A tryptophan, set in a strand and joined by a methionine, a valine and several polar neighbours, marked the binding site on the target, an L,D-transpeptidase catalytic domain-containing protein from Bacillota.

Target sequence: MTLWIDVAVNKKQLTLYDASVVIKRYPIAVGKDLTPTPTGNYMIVNKEENPGGPYGDMWLGLSKPHYGIHGTSDPSSIGKEASLGCIRMQNKDVVELSSYVPLGTNVYIHK

The starting design was a helical minibinder of 84 residues: DDPRSWPSQVARYLAAVPLRTAAERRVARRARRVIDRMRRQMRRSGVPLVGLALRSAEVSDPRLARLADELADLLQELNDLRQQ

This is the structural model for those sequences.
Amino acid sequence: MTLWIDVAVNKKQLTLYDASVVIKRYPIAVGKDLTPTPTGNYMIVNKEENPGGPYGDMWLGLSKPHYGIHGTSDPSSIGKEASLGCIRMQNKDVVELSSYVPLGTNVYIHK
Amino acid sequence: DDPRSWPSQVARYLAAVPLRTAAERRVARRARRVIDRMRRQMRRSGVPLVGLALRSAEVSDPRLARLADELADLLQELNDLRQQ
């Protein structure tokens, strides 16, 4: 099993892969024009259940400091360029994603 | 030490990840030293490190904030080396 995450910023879509096989796809919010979600190859380095505030039910921290994949207190933002750079997911989706992916899971963020 | 804390999460990751090159092993050793410094500073300051490291702008202890950023940078360096 070779799990990794693809984030397509322009499509506002996060895809969980096992090698070349799609396991799940999720709609996401991404950063606004002036606070873009950073492209690159990262990994998950931190998990926090119920982080509080605008982060909703789950925080998955990236190896890029201050960036993460997290839940939301504003579900209507999903599908939009609404964040200050983090990747937002519906709460049920990020909880499910967290159940699949351990620390060290690669996260490839691209346009 | 809280097993849910970020330093403990990373310590378990570093114990399990295959480290194949001298460069990878050197970066992992630096990361483990940062973890030790974070744990000592947590005890000294009383600030828990569950979730705070990657939201370091919310960390009330400036030393922990800097250590958290350093740890994340070392993990990114390790990730880059492992992809080569």

All structures and changes in binding described here came from computation, not from experiment. Each mutant was made by editing the best binder so far, the working design, and was compared with it.

The first mutant was Gln9Met + Arg55Glu + Asn79Glu. Gln9, in helix 1, had hydrogen-bonded to the target's Lys47 backbone, and Arg55, in helix 3, had rested on target Trp59. Asn79, in helix 4, had touched target Met43 and bonded to Asn106 and the Asn41 backbone. Predicted affinity fell. The binder shifted, with Met9 against target Asn46 and Glu79 retaining only Met43, so the lost hydrogen bonds probably contributed.

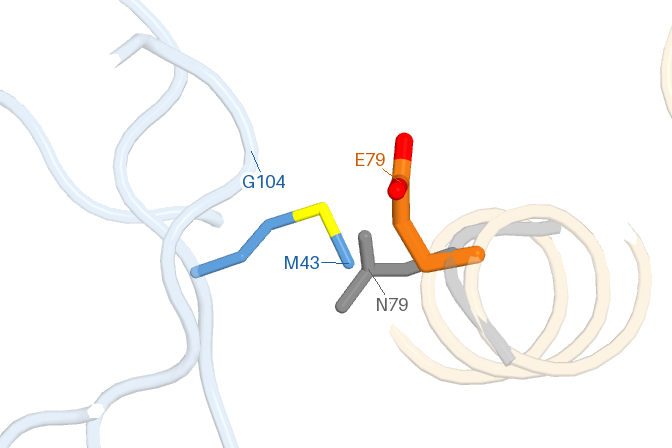
Asn79Glu near target Met43 and Gly104, with the old binder laid onto the new pose, the old side chain gray, the new one orange and target residues blue. The close-ups each come from a single predicted structure, whose polar contacts are dashed; the text goes by what most predictions agree on, which may be fewer bonds.

Val50Arg replaced a loop valine that lay against target Glu48. The mutant underperformed in silico, although the arginine formed a salt bridge with that glutamate. An exposed charge pair may not repay the cost of shedding water and ordering a long side chain.

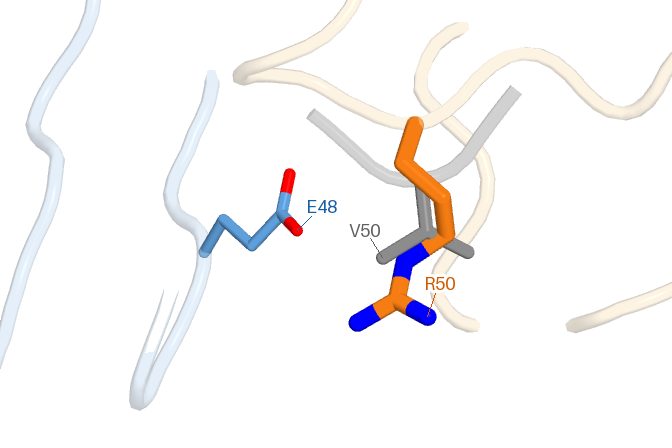
Val50Arg beside target Glu48.

Arg55Met + Asp73Tyr + Leu75Phe altered the arginine on target Trp59, an aspartate that grazed target Pro65, and a helix 4 leucine seated on target Met43 and Val45. Predicted affinity fell sharply, and the binder could not be placed reliably. A ring may have fitted the leucine's seat poorly, though any of the edits could be responsible.

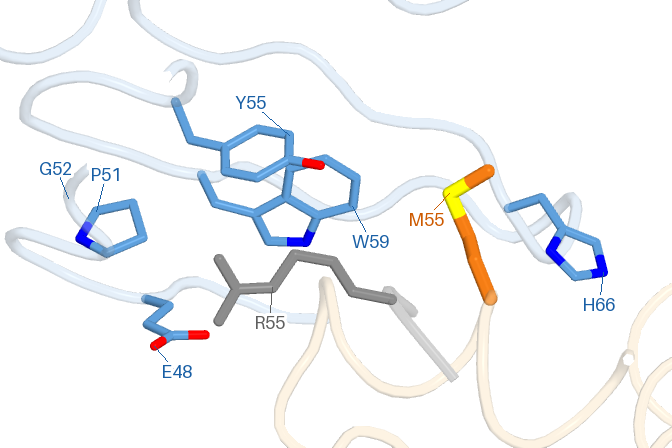
Arg55Met among target residues including Glu48, Tyr55 and Trp59.

In Ala57His + Gln83Leu, the alanine had made no lasting contact, and the glutamine had only brushed target Asn41 and Asn106. This mutant was much less likely to bind, by the model. Neither new side chain engaged the target firmly. Binder Leu54 gained a backbone hydrogen bond to target His66 and binder Val50 left target Glu48, which hardly explains so large a loss.

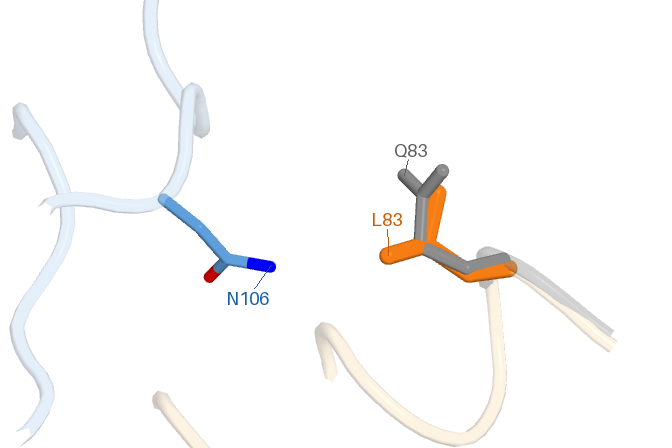
Gln83Leu near target Asn106, with the old binder laid onto the new pose.

Trp6Leu + Leu52Val + Asp69Ser removed a helix 1 tryptophan that covered target Val45 and Asn46 and hydrogen-bonded to the Val45 backbone. Leu52 had skimmed target Glu48, and Asp69 target Pro65 and His66. The combination was predicted to be strongly deleterious. No dependable complex emerged, and loss of the broad indole ring was a plausible cause.

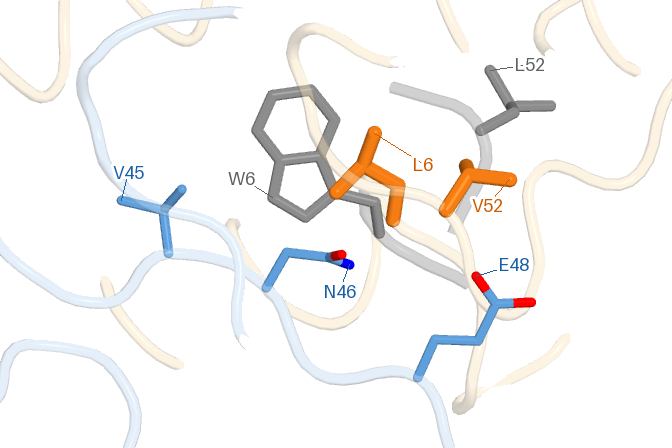
Trp6Leu and Leu52Val laid onto the earlier pose, with target Val45, Asn46 and Glu48.

Leu52Ala + Asn79Thr + Gln83Glu changed two peripheral residues and the asparagine that bonded to target Asn41 and Asn106. Predicted affinity was far lower, and the binding mode became uncertain. Threonine may have been too short to preserve those bonds.

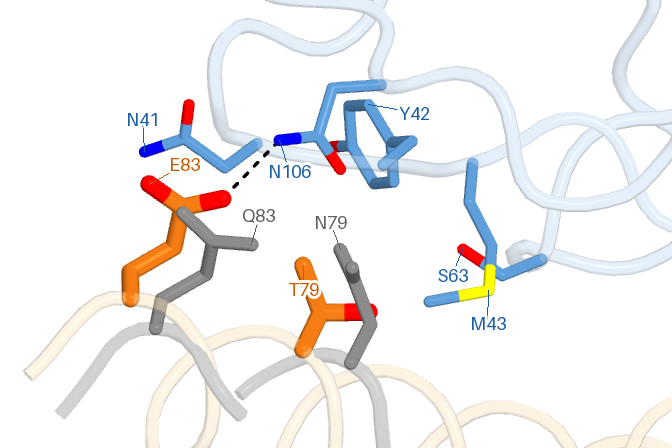
Asn79Thr and Gln83Glu with target Asn41, Tyr42, Met43, Ser63 and Asn106.

Met42Gly removed a helix 2 side chain that had no persistent contact with the target. Predicted affinity rose, and this mutant became the working design. The glycine had no steady partner either, so direct contacts did not explain the gain.

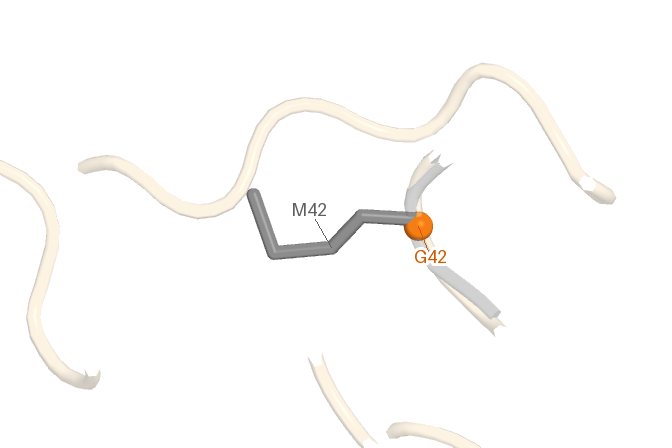
Met42Gly, with no target residue close enough to be drawn.

Ala72Gly took away a helix 4 methyl group that sat against target Ser63 and Pro65. The mutant underperformed badly in silico. Glycine scarcely reached Ser63, and binder Asn79 lost a hydrogen bond it had by then made to the target's Tyr42 backbone. Both poorer packing and a more flexible helix could account for this.

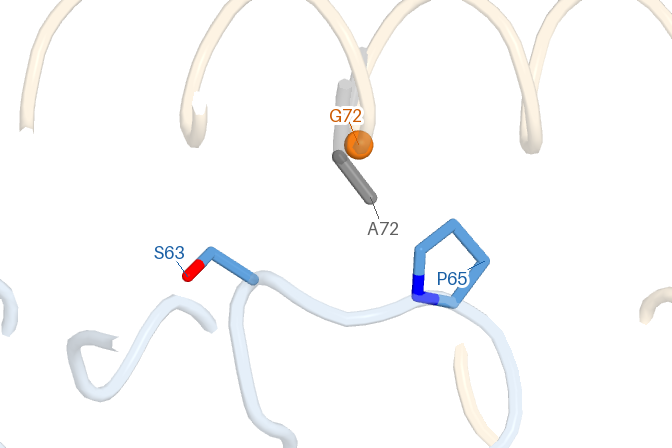
Ala72Gly opposite target Ser63 and Pro65.

Gly51Leu put a side chain on a loop residue in faint contact with target Glu48. Predicted affinity was lower. The leucine found no stable partner, although binder Arg55 gained contact with target Tyr55. The loop may have needed the backbone freedom of glycine.

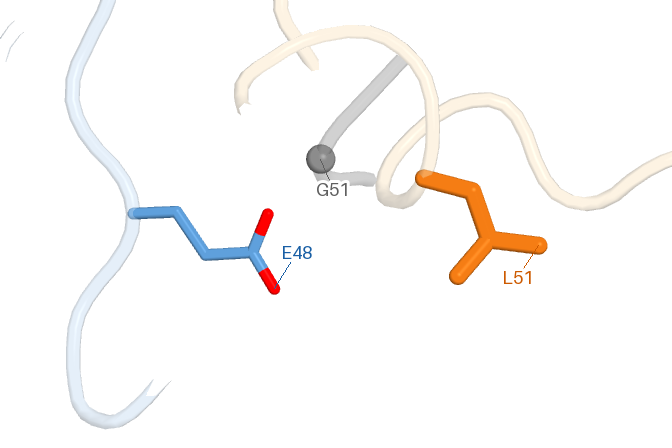
Gly51Leu near target Glu48.

Asp73Asn removed a charge from helix 4, at the fringe of target Ser63 and Pro65. The edit was predicted to be neutral and was not kept. The asparagine settled against Pro65, but apparently neither this contact nor the charge mattered much.

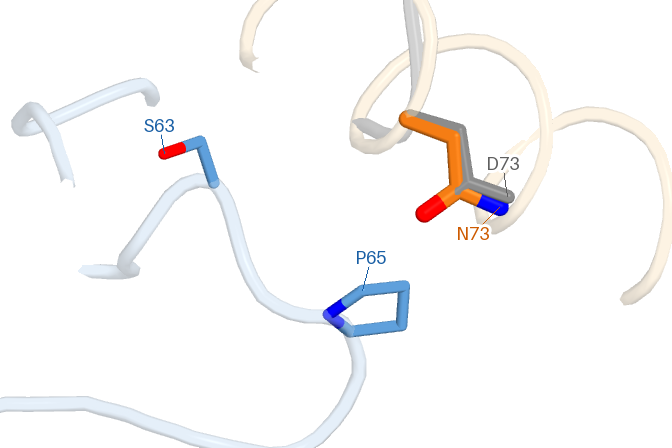
Asp73Asn beside target Ser63 and Pro65.

Trp6Ser + Leu54Ile + Asp80His replaced the tryptophan on target Val45 and Asn46, a helix 3 leucine now resting on target Tyr55 and Trp59, and an aspartate just reaching target Asn41. Predicted affinity fell steeply, with no trustworthy placement of the binder. Serine offers little of an indole's surface, and isoleucine's branching may also have disturbed the fit.

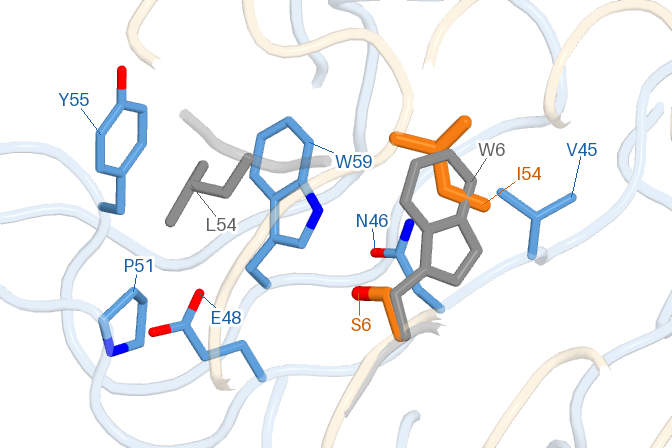
Trp6Ser and Leu54Ile laid onto the earlier pose, with target residues including Val45, Asn46, Tyr55 and Trp59.

Gly51Ala + Leu75Ala + Gln76Arg edited the loop glycine, the leucine on target Met43 and Val45, and its helix 4 neighbour. That glutamine had touched target Tyr42 and hydrogen-bonded to Ser63 and the Asn41 backbone. By the model, the mutant was far less likely to bind. Its position was unresolved, perhaps because helix 4 had given up nonpolar bulk and a well-placed amide together.

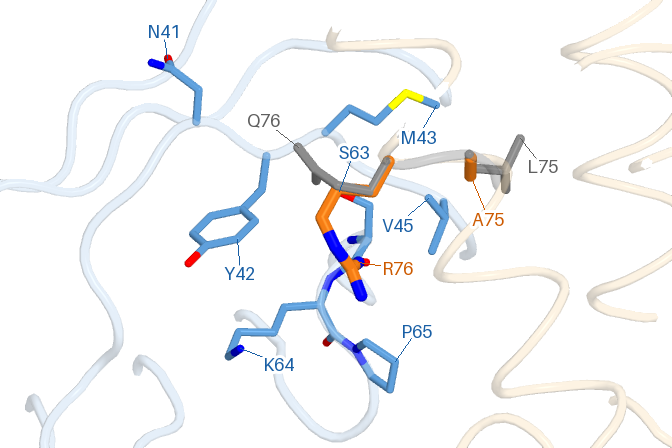
Gln76Arg and Leu75Ala laid onto the earlier pose, with target residues including Asn41, Met43, Val45 and Ser63.

Trp6Phe + Val50Ile + Asn79His changed the tryptophan on target Val45 and Asn46, the valine now only grazing target Glu48, and the asparagine that met target Tyr42, Met43 and Asn106. The mutant outperformed the working design in silico and replaced it. His79 kept the hydrogen bonds to Asn106 and the Tyr42 backbone while adding packing against both residues. Phe6 preserved the packing at its position but lost the hydrogen bond, and Ile50 made no steady contact. Histidine, both flat and polar, was the likeliest source of the gain, though it was never tested alone.

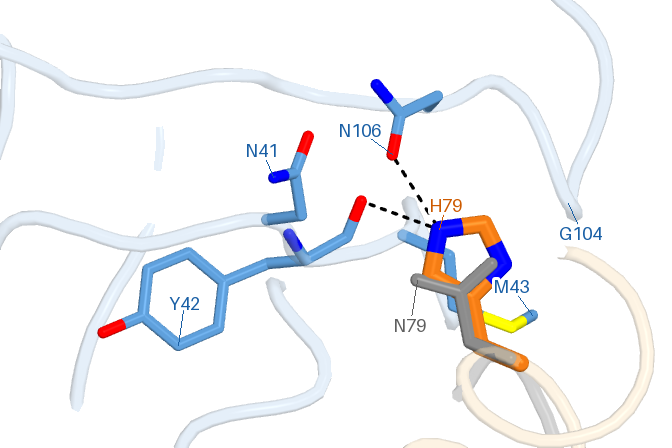
Asn79His with target Asn41, Tyr42, Met43, Gly104 and Asn106.

In Phe6Trp + Ala72Phe, the outgoing phenylalanine had lain on target Val45 and Asn46, and the alanine on target Ser63 and Pro65. Predicted affinity was higher, and both edits were carried forward. Trp6 restored the bond to the Val45 backbone, while Phe72 kept the alanine's partners and also reached Val45. Binder Ala53 gained contact with target Asn46, whereas binder Ser56 and Asp69 lost their bonds to target His66, and Asp69 left Pro65. Fuller engagement of Val45 by the two rings may have outweighed those losses.

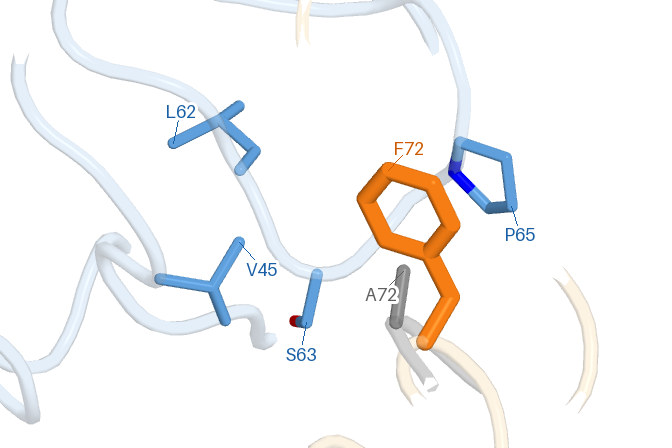
Ala72Phe with target Val45, Leu62, Ser63 and Pro65.

Gln9Glu + Leu54Asn altered the glutamine bonded to the target's Lys47 backbone and the leucine on target Tyr55 and Trp59. The pair was predicted to be deleterious. Glu9 kept its bond and added one to target Asn46, and Asn54 bonded to target Glu48 but left Tyr55. Binder Leu75 also slipped off target Met43. The new hydrogen bonds probably did not make up for the lost nonpolar contact.

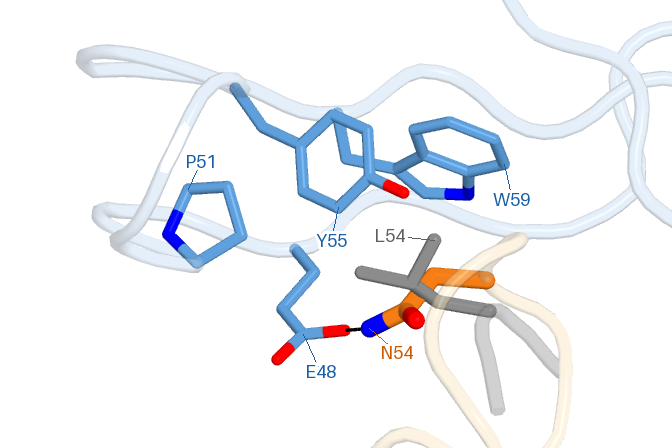
Leu54Asn among target Glu48, Pro51, Tyr55 and Trp59.

Ala53Gly trimmed a helix 3 residue that leaned on target Asn46. Predicted affinity was essentially unchanged, and the working design kept its alanine. Glycine made only glancing contact with Asn46, suggesting that this methyl group contributed little.

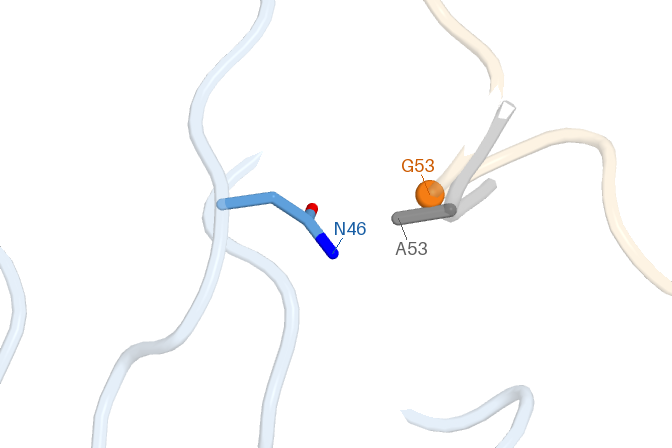
Ala53Gly beside target Asn46.

Val10Phe + Phe72Tyr + Asp80Tyr changed the ring on target Val45, Ser63 and Pro65, along with a valine that brushed target Val45 and Leu103 and the aspartate near target Asn41. The mutant greatly underperformed in silico. Phe10 now lay on Val45, while binder Tyr72 and Trp6 both lost it, the tryptophan forfeiting its hydrogen bond as well. The added ring may have crowded out better partners.

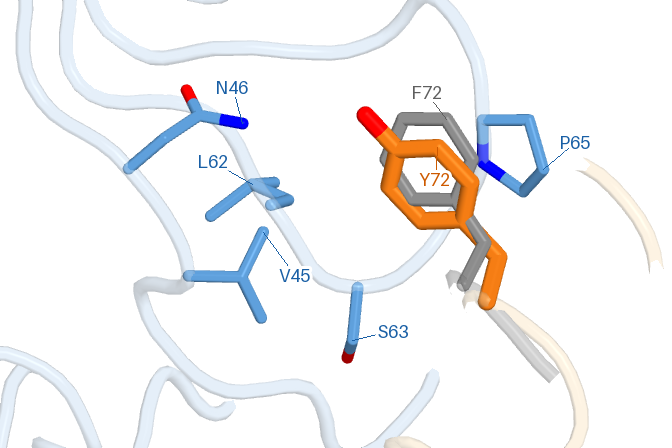
Phe72Tyr with target Val45, Asn46, Leu62, Ser63 and Pro65.

Arg55Pro + Phe72Leu replaced the same ring and an arginine that by now formed a salt bridge with target Glu48 and a hydrogen bond to the Pro51 backbone. Predicted affinity fell. Pro55 rested on target Tyr55 and Trp59, and Leu72 held target Val45 and Pro65 but not Ser63. Binder Trp6, Leu54 and Leu75 lost packing against target Val45, Tyr55 and Met43, respectively. Proline's strain on helix 3, the lost polar bonds or the smaller residue at 72 could each have contributed.

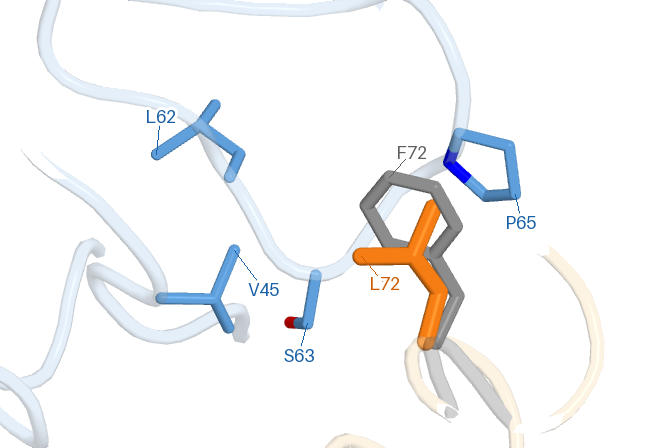
Phe72Leu with target Val45, Leu62, Ser63 and Pro65.

Gln9Met + Phe72Met + Gln76Arg exchanged that ring and two glutamines, one bonded to target Lys47 and the other to target Asn41 and Ser63. Predicted affinity was much lower. The binder shifted and those hydrogen bonds vanished, as did the one from binder His79 to target Tyr42, while Met72 lay on target Lys64 and Pro65. The amides had probably helped hold the helices in register.

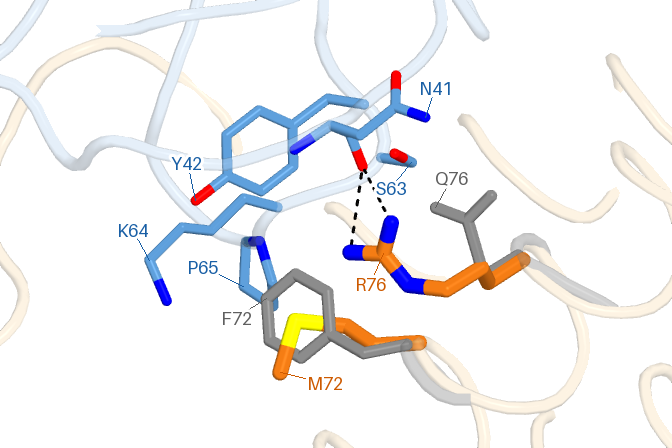
Phe72Met and Gln76Arg with target Asn41, Tyr42, Ser63, Lys64 and Pro65, the old binder laid onto the new pose.

The best design overall therefore carried Met42Gly + Val50Ile + Ala72Phe + Asn79His, with Trp6 restored. Its predicted affinity was far higher than that of the starting design, and its interface was modelled with confidence.

Final sequence: DDPRSWPSQVARYLAAVPLRTAAERRVARRARRVIDRMRRQGRRSGVPLIGLALRSAEVSDPRLARLADELFDLLQELHDLRQQ

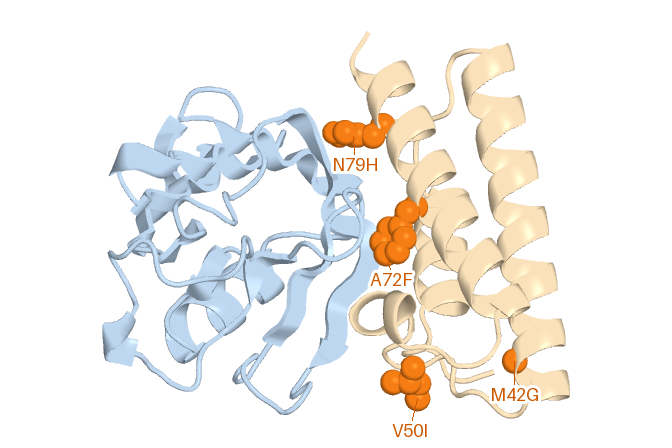
The final complex, with the target pale blue, the binder pale orange and side chains that differ from the start as orange spheres.

On this target, the predictions favored covering Met43 and Val45 with nonpolar side chains while hydrogen-bonding to the nearby backbone. Binder helix 1 supplied Trp6 for both tasks, the Gln9 amide for the target's Lys47 backbone, and Tyr13, never edited, over target Met43, Leu103 and Gly104. Helix 4 did best with phenylalanine at 72, leucine at 75, a glutamine at 76 bridging target Asn41 and Ser63, and a histidine at 79 between target Tyr42 and Asn106. In helix 3, nonpolar Leu54 suited target Tyr55 and Trp59, and Arg55 paired with target Glu48.

The predictions disfavored glycine at binder position 72, arginine at 50 and leucine at 51. On the less direct evidence of combined edits, they also argued against losing the aromatic ring at 6, placing arginine at 76, crowding target Val45 from position 10, and trading nonpolar packing for extra hydrogen bonds.